Q: What chemical problem does this site on a putative endonuclease from Paraperlucidibaca pose for a nanobody?

A: It mixes charge with grease. A helical face sets alanines and a valine among arginines and a glutamate, and beside it lies a hydrophobic strand. A binder has to cover nonpolar surface without stranding charges. All structures and outcomes here are computed, so real binding may differ.

Q: Here is the target: MAVWSVYLLLCHGQRIYTGVSTDVARRVAQHERGTGAKFTRAHTPIALLGTTTCASRGEALRLEHRIKQLSPDAKRALALSWQSGLAPESPSDTPHKHAPPAP

And the starting nanobody: QVQLQESGGGLVQAGGSLRLSCAASGSSSIILRDGWYRQAPGKQRELLASIYSGGSTDYADSVKDRFTISRDNAKNTVYLQINSLKPEDTAVYYCNSRLLLVSGRIESYWGQGTQVTVSS

Numbering runs sequentially along each chain, with no antibody scheme, and every swap is in the binder.

The first mutant is Ser27→Phe/Ile30→Thr/Ser53→Trp/Ser56→Gly. Ser27 has no steady contact, Ile30 rests on target Ala25, Ser53 grazes target Arg26 and Ala29, and Ser56 hydrogen-bonds to target Arg33. True or false: this makes a weaker binder.

A: True, it is predicted to be weaker, and no reliable pose emerges. Blame cannot be divided among the swaps. The starting design remains the running best.

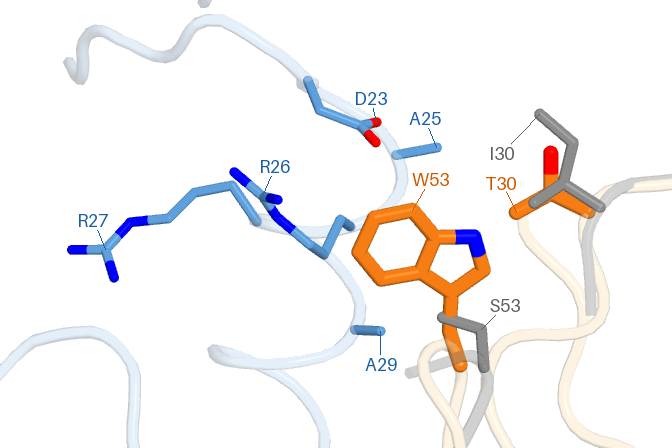
Ser53→Trp and Ile30→Thr overlaid near target Ala25, Arg26 and Ala29, with old side chains gray, new ones orange and target residues blue. Only one of the repeated predictions is pictured each time, with dashes for its possible hydrogen bonds; the text goes by what most predictions agree on, which may be fewer bonds.

Q: Arg98, in the binder's CDR3 loop, forms a salt bridge with target Glu32. I need a binder at least as good as the running best. Does Arg98→Glu clear that bar?

A: No, it falls short in the prediction, and its placement is uncertain. Reversing the charge probably turns attraction to Glu32 into repulsion.

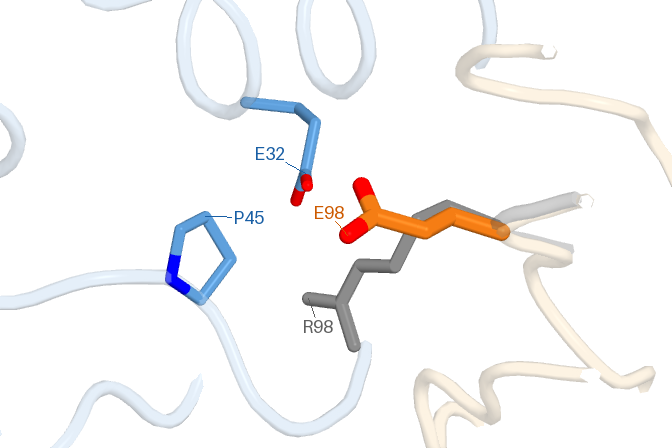
Arg98→Glu overlaid near target Glu32 and Pro45.

Q: Ser53, in CDR2, only brushes target Arg26 and Ala29. Predict the outcome of Ser53→Leu on complex formation.

A: Complex formation is predicted to be strongly favoured. Leucine settles against target Ala25 and Arg26, likely covering the alanine's methyl group and the arginine's hydrocarbon stem, which serine is too small and polar to do. This becomes the running best.

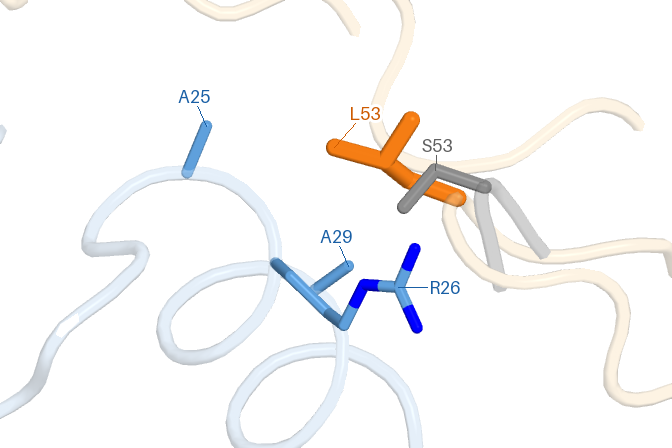
Ser53→Leu beside target Ala25, Arg26 and Ala29.

Q: Ser56, also in CDR2, leans on target Arg33 and hydrogen-bonds to it. How does Ser56→Asp look for binding?

A: Promising: predicted binding improves. Aspartate keeps the packing and makes a salt bridge to that arginine, as binder Asp58 already does. A charged partner probably suits it better than a neutral hydroxyl. Asp56 joins Leu53 in the running best.

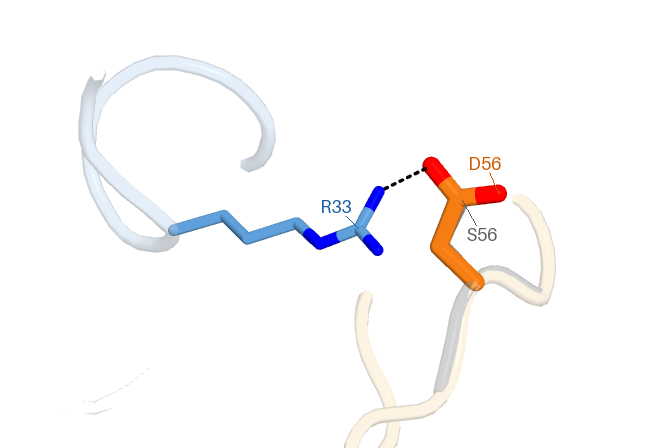
Ser56→Asp beside target Arg33.

Q: Arg105, in CDR3, skims target Ile46 and Ala47. Could Arg105→Ile weaken the interaction?

A: Unlikely; predicted binding stays similar. Isoleucine skims the same residues, so this side chain seems to contribute little. The running best keeps its arginine.

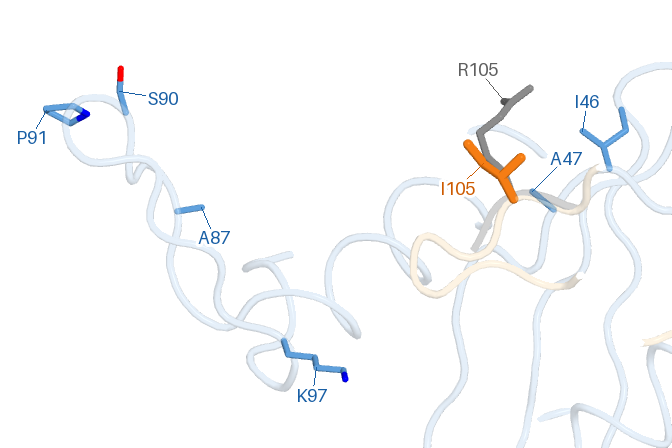
Arg105→Ile near target Ile46 and Ala47.

Q: The binder has its own Arg33, in CDR1, lying against target Glu32. Sort Arg33→Gln into one of three bins: stronger binder, weaker binder, or no change.

A: Much weaker binder, by prediction, with no dependable pose. Positive charge near Glu32 may matter even without a salt bridge, or the arginine may support neighbouring loops.

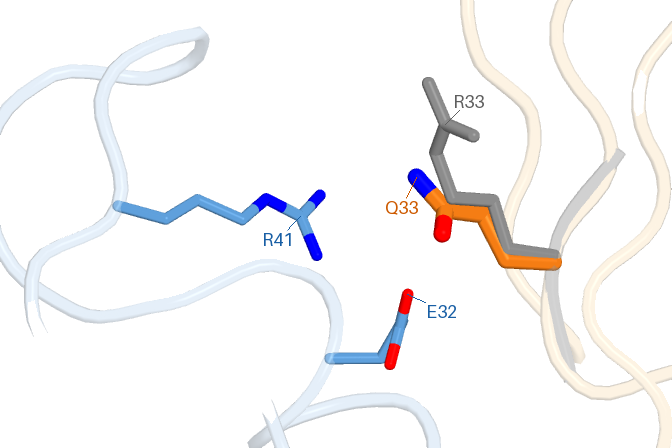
Binder Arg33→Gln overlaid near target Glu32 and Arg41.

Q: Next is Thr57→Tyr/Val102→Ser/Ser103→His/Gly104→Trp. Thr57 grazes target Arg33, Val102 and Ser103 hold no steady contact, and Gly104 hydrogen-bonds to target Leu48, backbone to backbone. True or false: this mutant binds more weakly.

A: True, it is predicted to be far weaker. Yet Trp104 keeps the backbone bond and adds packing on target Leu48 and Thr51, while the other positions touch much what they did before. The contacts don't explain the loss. Replacing a flexible glycine might strain the loop, but that swap is not isolated.

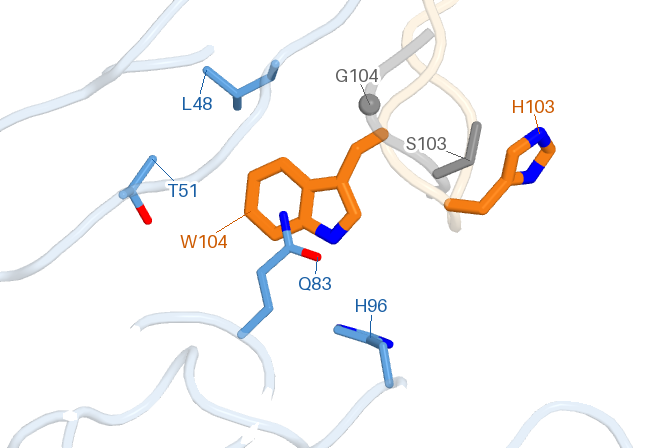
Gly104→Trp and Ser103→His with target Leu48, Thr51, Gln83 and His96.

Q: Take Ser29→Gly/Ile30→Thr/Leu99→Val/Arg105→Ile. Ser29 and Leu99 have no lasting contact, Ile30 sits on target Ala25, and Arg105 brushes target Ile46 and Ala47. Does this mutant at least match the running best?

A: Yes, and it is predicted to surpass it. The pose shifts, Thr30 only grazes Ala25, and the other positions gain no contact, so the reason is unclear. Arg105→Ile alone made little difference, and no single swap can take the credit. The whole set is carried forward.

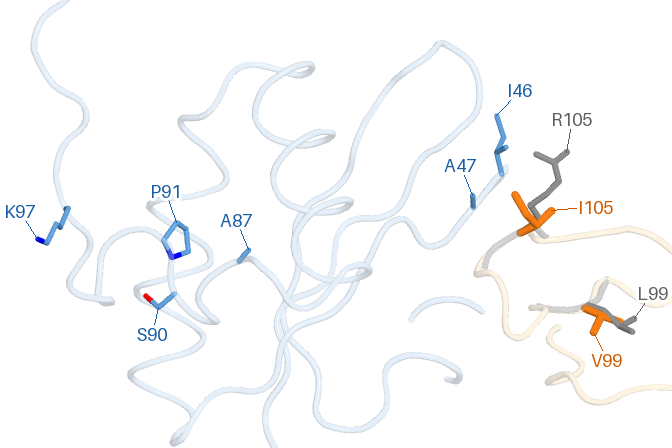
Arg105→Ile and Leu99→Val, with target residues including Ile46 and Ala47.

Q: Binder Arg98 now packs and pairs with target Glu32 while hydrogen-bonding to the backbone of target Pro45. What does Arg98→His do to complex formation?

A: Complex formation is predicted to be disfavoured. The binder moves, and histidine hydrogen-bonds to Glu32 but loses the salt bridge and the link to Pro45. It is probably too short, and too seldom charged, to replace arginine.

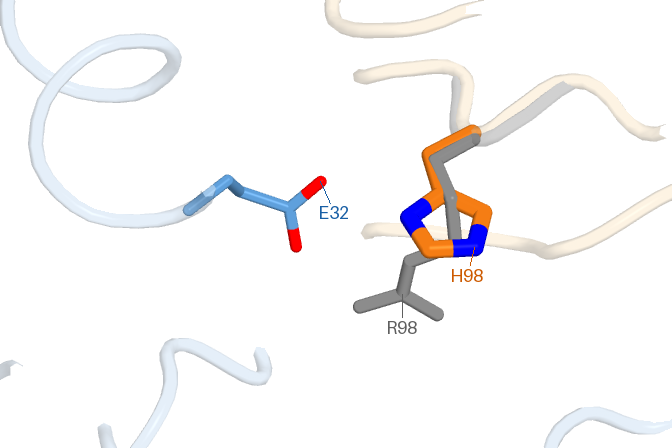
Arg98→His beside target Glu32.

Q: Tyr52 lies on target Glu32 and Arg33, Leu53 on Ala25 and Arg26, and Leu100 on Leu48, while Ile105 skims Ile46 and Ala47. How does Tyr52→Glu/Leu53→Ile/Leu100→Arg/Ile105→Met look?

A: Very poor; predicted binding deteriorates sharply, and no trustworthy pose is found. Putting charges where a ring and a leucine packed is a plausible cause, though the effects cannot be separated.

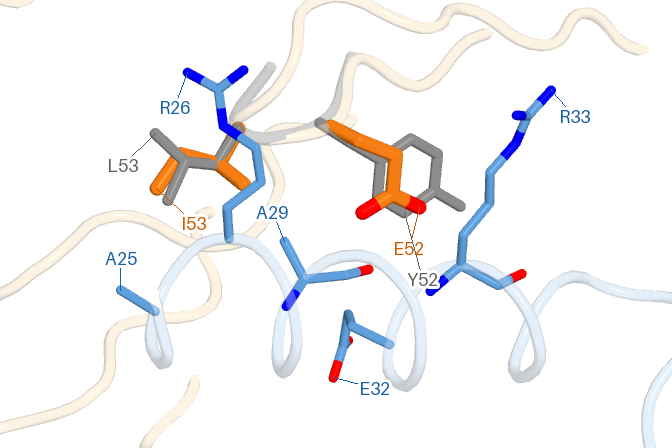
Leu53→Ile and Tyr52→Glu overlaid near target Ala25, Arg26, Glu32 and Arg33.

Q: Could Tyr52→Phe, at that CDR2 ring resting on target Glu32 and Arg33, weaken the interaction?

A: Unlikely; it is expected to stay similar. Phenylalanine covers the same residues, suggesting that the ring does the work and the hydroxyl is dispensable. The running best retains tyrosine.

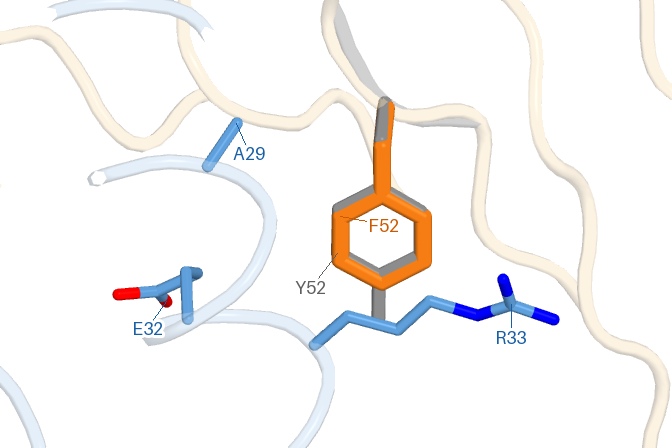
Tyr52→Phe beside target Ala29, Glu32 and Arg33.

Q: Thr30 grazes target Ala25, Tyr52 covers target Glu32 and Arg33, Asp56 pairs with that arginine, and Leu101 has no steady contact. Is Thr30→Asn/Tyr52→Asn/Asp56→Ser/Leu101→Val stronger, weaker or unchanged?

A: Far weaker in the prediction, without a convincing pose. It undoes the helpful swap at 56 and removes the ring at 52. Both may contribute, as may the other swaps.

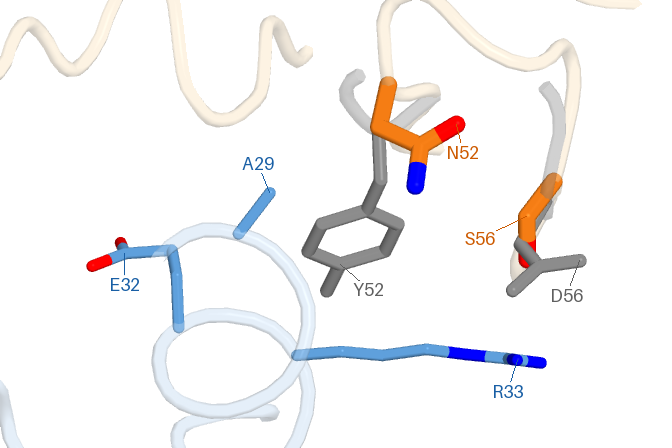
Tyr52→Asn and Asp56→Ser overlaid near target Ala29, Glu32 and Arg33.

Q: Leu53 nestles against target Ala25 and Arg26. True or false: Leu53→Ser makes a weaker binder.

A: True, the predicted drop is large. Serine goes back to brushing target Arg26 and Ala29. This mirrors the earlier gain and supports the idea that nonpolar packing here matters, even after the other changes.

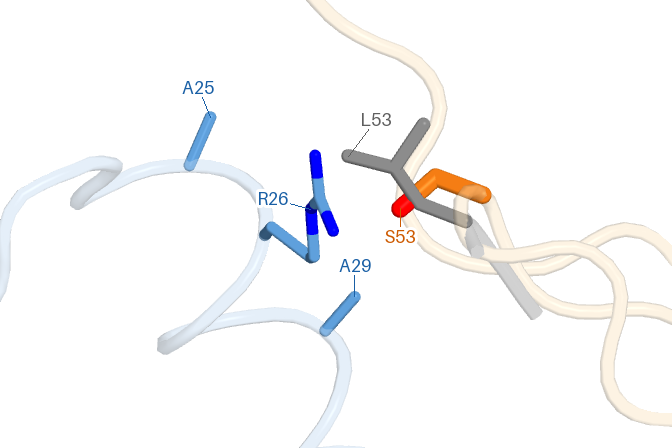
Leu53→Ser beside target Ala25, Arg26 and Ala29.

Q: Consider Arg33→Met/Tyr52→Trp/Leu53→Glu/Thr57→Tyr. Binder Arg33 now only grazes target Glu32, Tyr52 and Leu53 pack along the target helix, and Thr57 brushes target Arg33. Does this mutant hold its own against the running best?

A: No, it is predicted to fall far short. Met33 has no steady contact, and Glu53, though touching target Arg26 and Ala29, comes near the like charge of target Asp23. In the shifted pose, binder Arg98 loses its packing on Glu32 and its bond to Pro45. New packing by Trp52 on Ala29, Thr30 on Ala25 and Ile106 on Glu32 apparently cannot compensate. No one swap can be singled out.

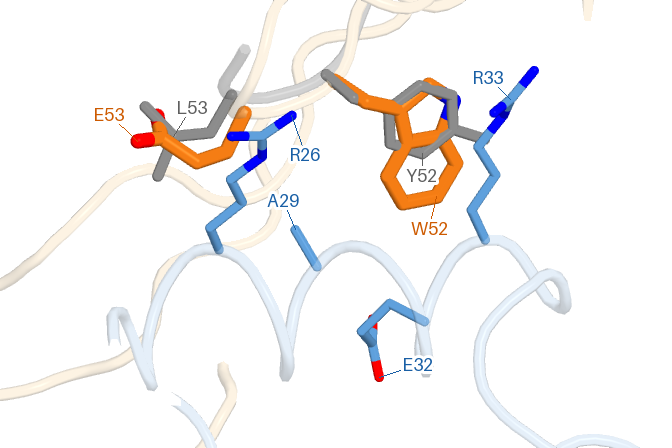
Tyr52→Trp and Leu53→Glu beside target Arg26, Ala29, Glu32 and Arg33.

Q: Binder Arg98 links target Glu32 with the backbone of Pro45. Predict the effect of Arg98→Ala on complex formation.

A: It is predicted to be strongly disfavoured. The pose changes, and alanine scarcely reaches Glu32. A methyl group offers neither charge nor a hydrogen bond, which may be why it fares worse than histidine.

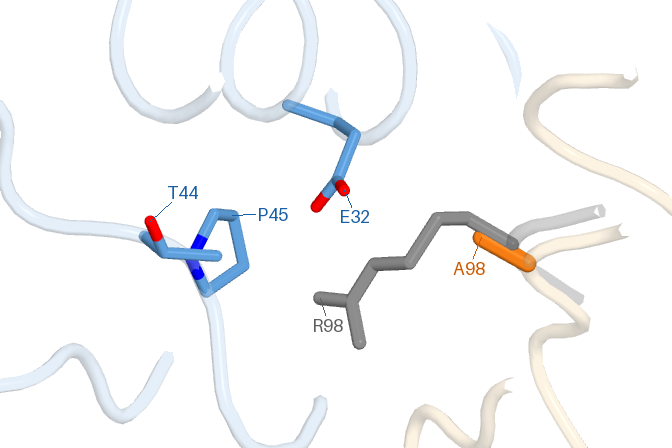
Arg98→Ala near target Glu32, Thr44 and Pro45.

Q: Thr57, between the aspartates of CDR2, makes only glancing contact with target Arg33. How does Thr57→Asn look?

A: Unremarkable, with predicted binding about the same. Asparagine's contact is just as faint, so either small polar residue seems acceptable. Threonine stays.

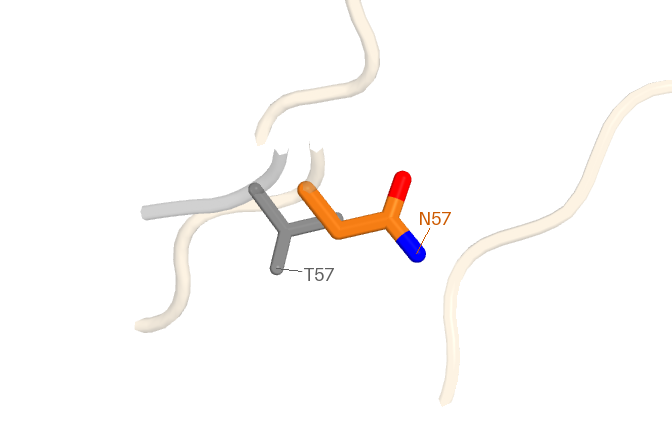
Thr57→Asn, with no target residue close enough to be drawn.

Q: Ile106, in CDR3, lies across target Pro45, Ile46 and Ala47, and its backbone hydrogen-bonds to that of Ile46. Could Ile106→Ala weaken the interaction?

A: Yes, it is predicted to weaken it. The backbone bond and the Pro45 contact survive, but packing on Ile46 and Ala47 goes and the binder shifts. Backbone pairing seems to work best with a sizeable hydrophobic side chain alongside.

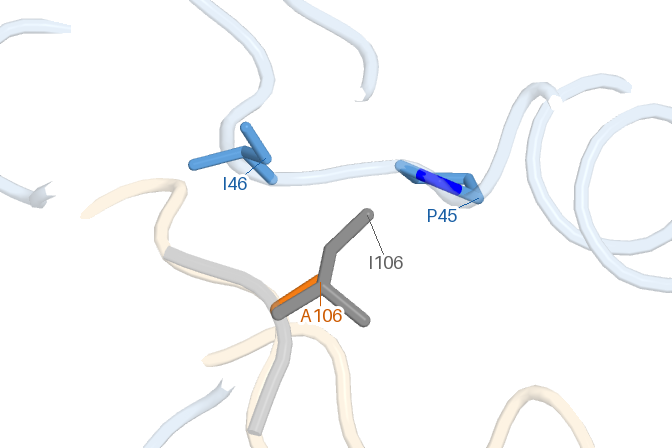
Ile106→Ala beside target Pro45 and Ile46.

Q: Which bin takes Arg98→Tyr, replacing the side chain that binds target Glu32 and Pro45: stronger, weaker or no change?

A: Much weaker, according to the prediction, and no credible pose remains. Tyrosine is large and can donate a hydrogen bond, but it probably cannot stand in for a flexible, positively charged side chain.

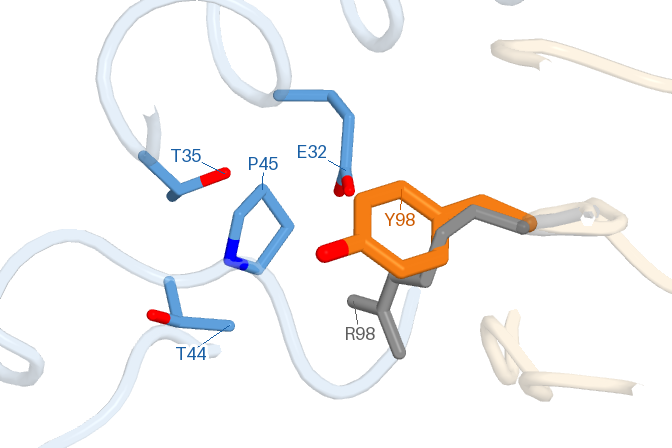
Arg98→Tyr overlaid near target Glu32, Thr35, Thr44 and Pro45.

Q: Which design is best overall?

A: The one carrying Ser29→Gly/Ile30→Thr/Ser53→Leu/Ser56→Asp/Leu99→Val/Arg105→Ile. It is predicted to bind far better than the start, with a confidently modelled interface.

Its sequence is: QVQLQESGGGLVQAGGSLRLSCAASGSSGTILRDGWYRQAPGKQRELLASIYLGGDTDYADSVKDRFTISRDNAKNTVYLQINSLKPEDTAVYYCNSRVLLVSGIIESYWGQGTQVTVSS

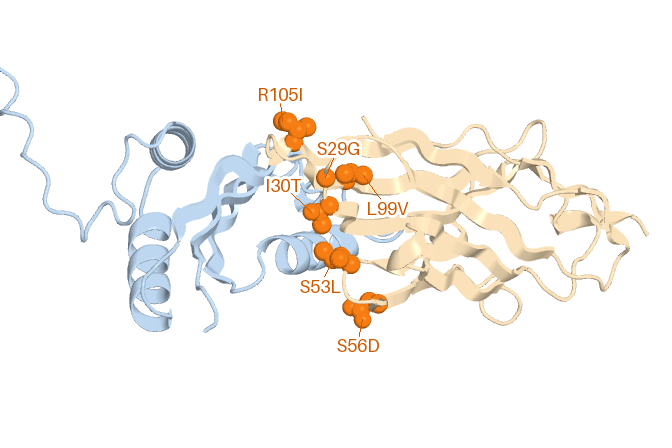
The whole final complex, with the target pale blue, the binder pale orange and side chains that differ from the start as orange spheres.

Q: So what does this target want from a binder?

A: Along the helix, the predictions favour matched charges flanked by packing. Target Glu32 wants arginine at binder 98, which also reaches the Pro45 backbone, and target Arg33 pairs with aspartates at 56 and 58. Leucine at 53 covers target Ala25 and Arg26, and tyrosine or phenylalanine suits 52. Binder Leu32 packs on target Val28 and Ala29, though it is never varied.

Along the strand, they favour backbone hydrogen bonds from binder 104 and 106 to target Leu48 and Ile46, with a hydrophobic side chain such as isoleucine at 106. Leu100 adds cover on Leu48, but is not tested alone. Positions 57 and 105 tolerate the single swaps tried.

The predictions argue against replacing the binder's Arg98 or Arg33, shrinking Leu53 or Ile106, and assuming that a bulkier side chain with extra contacts must help.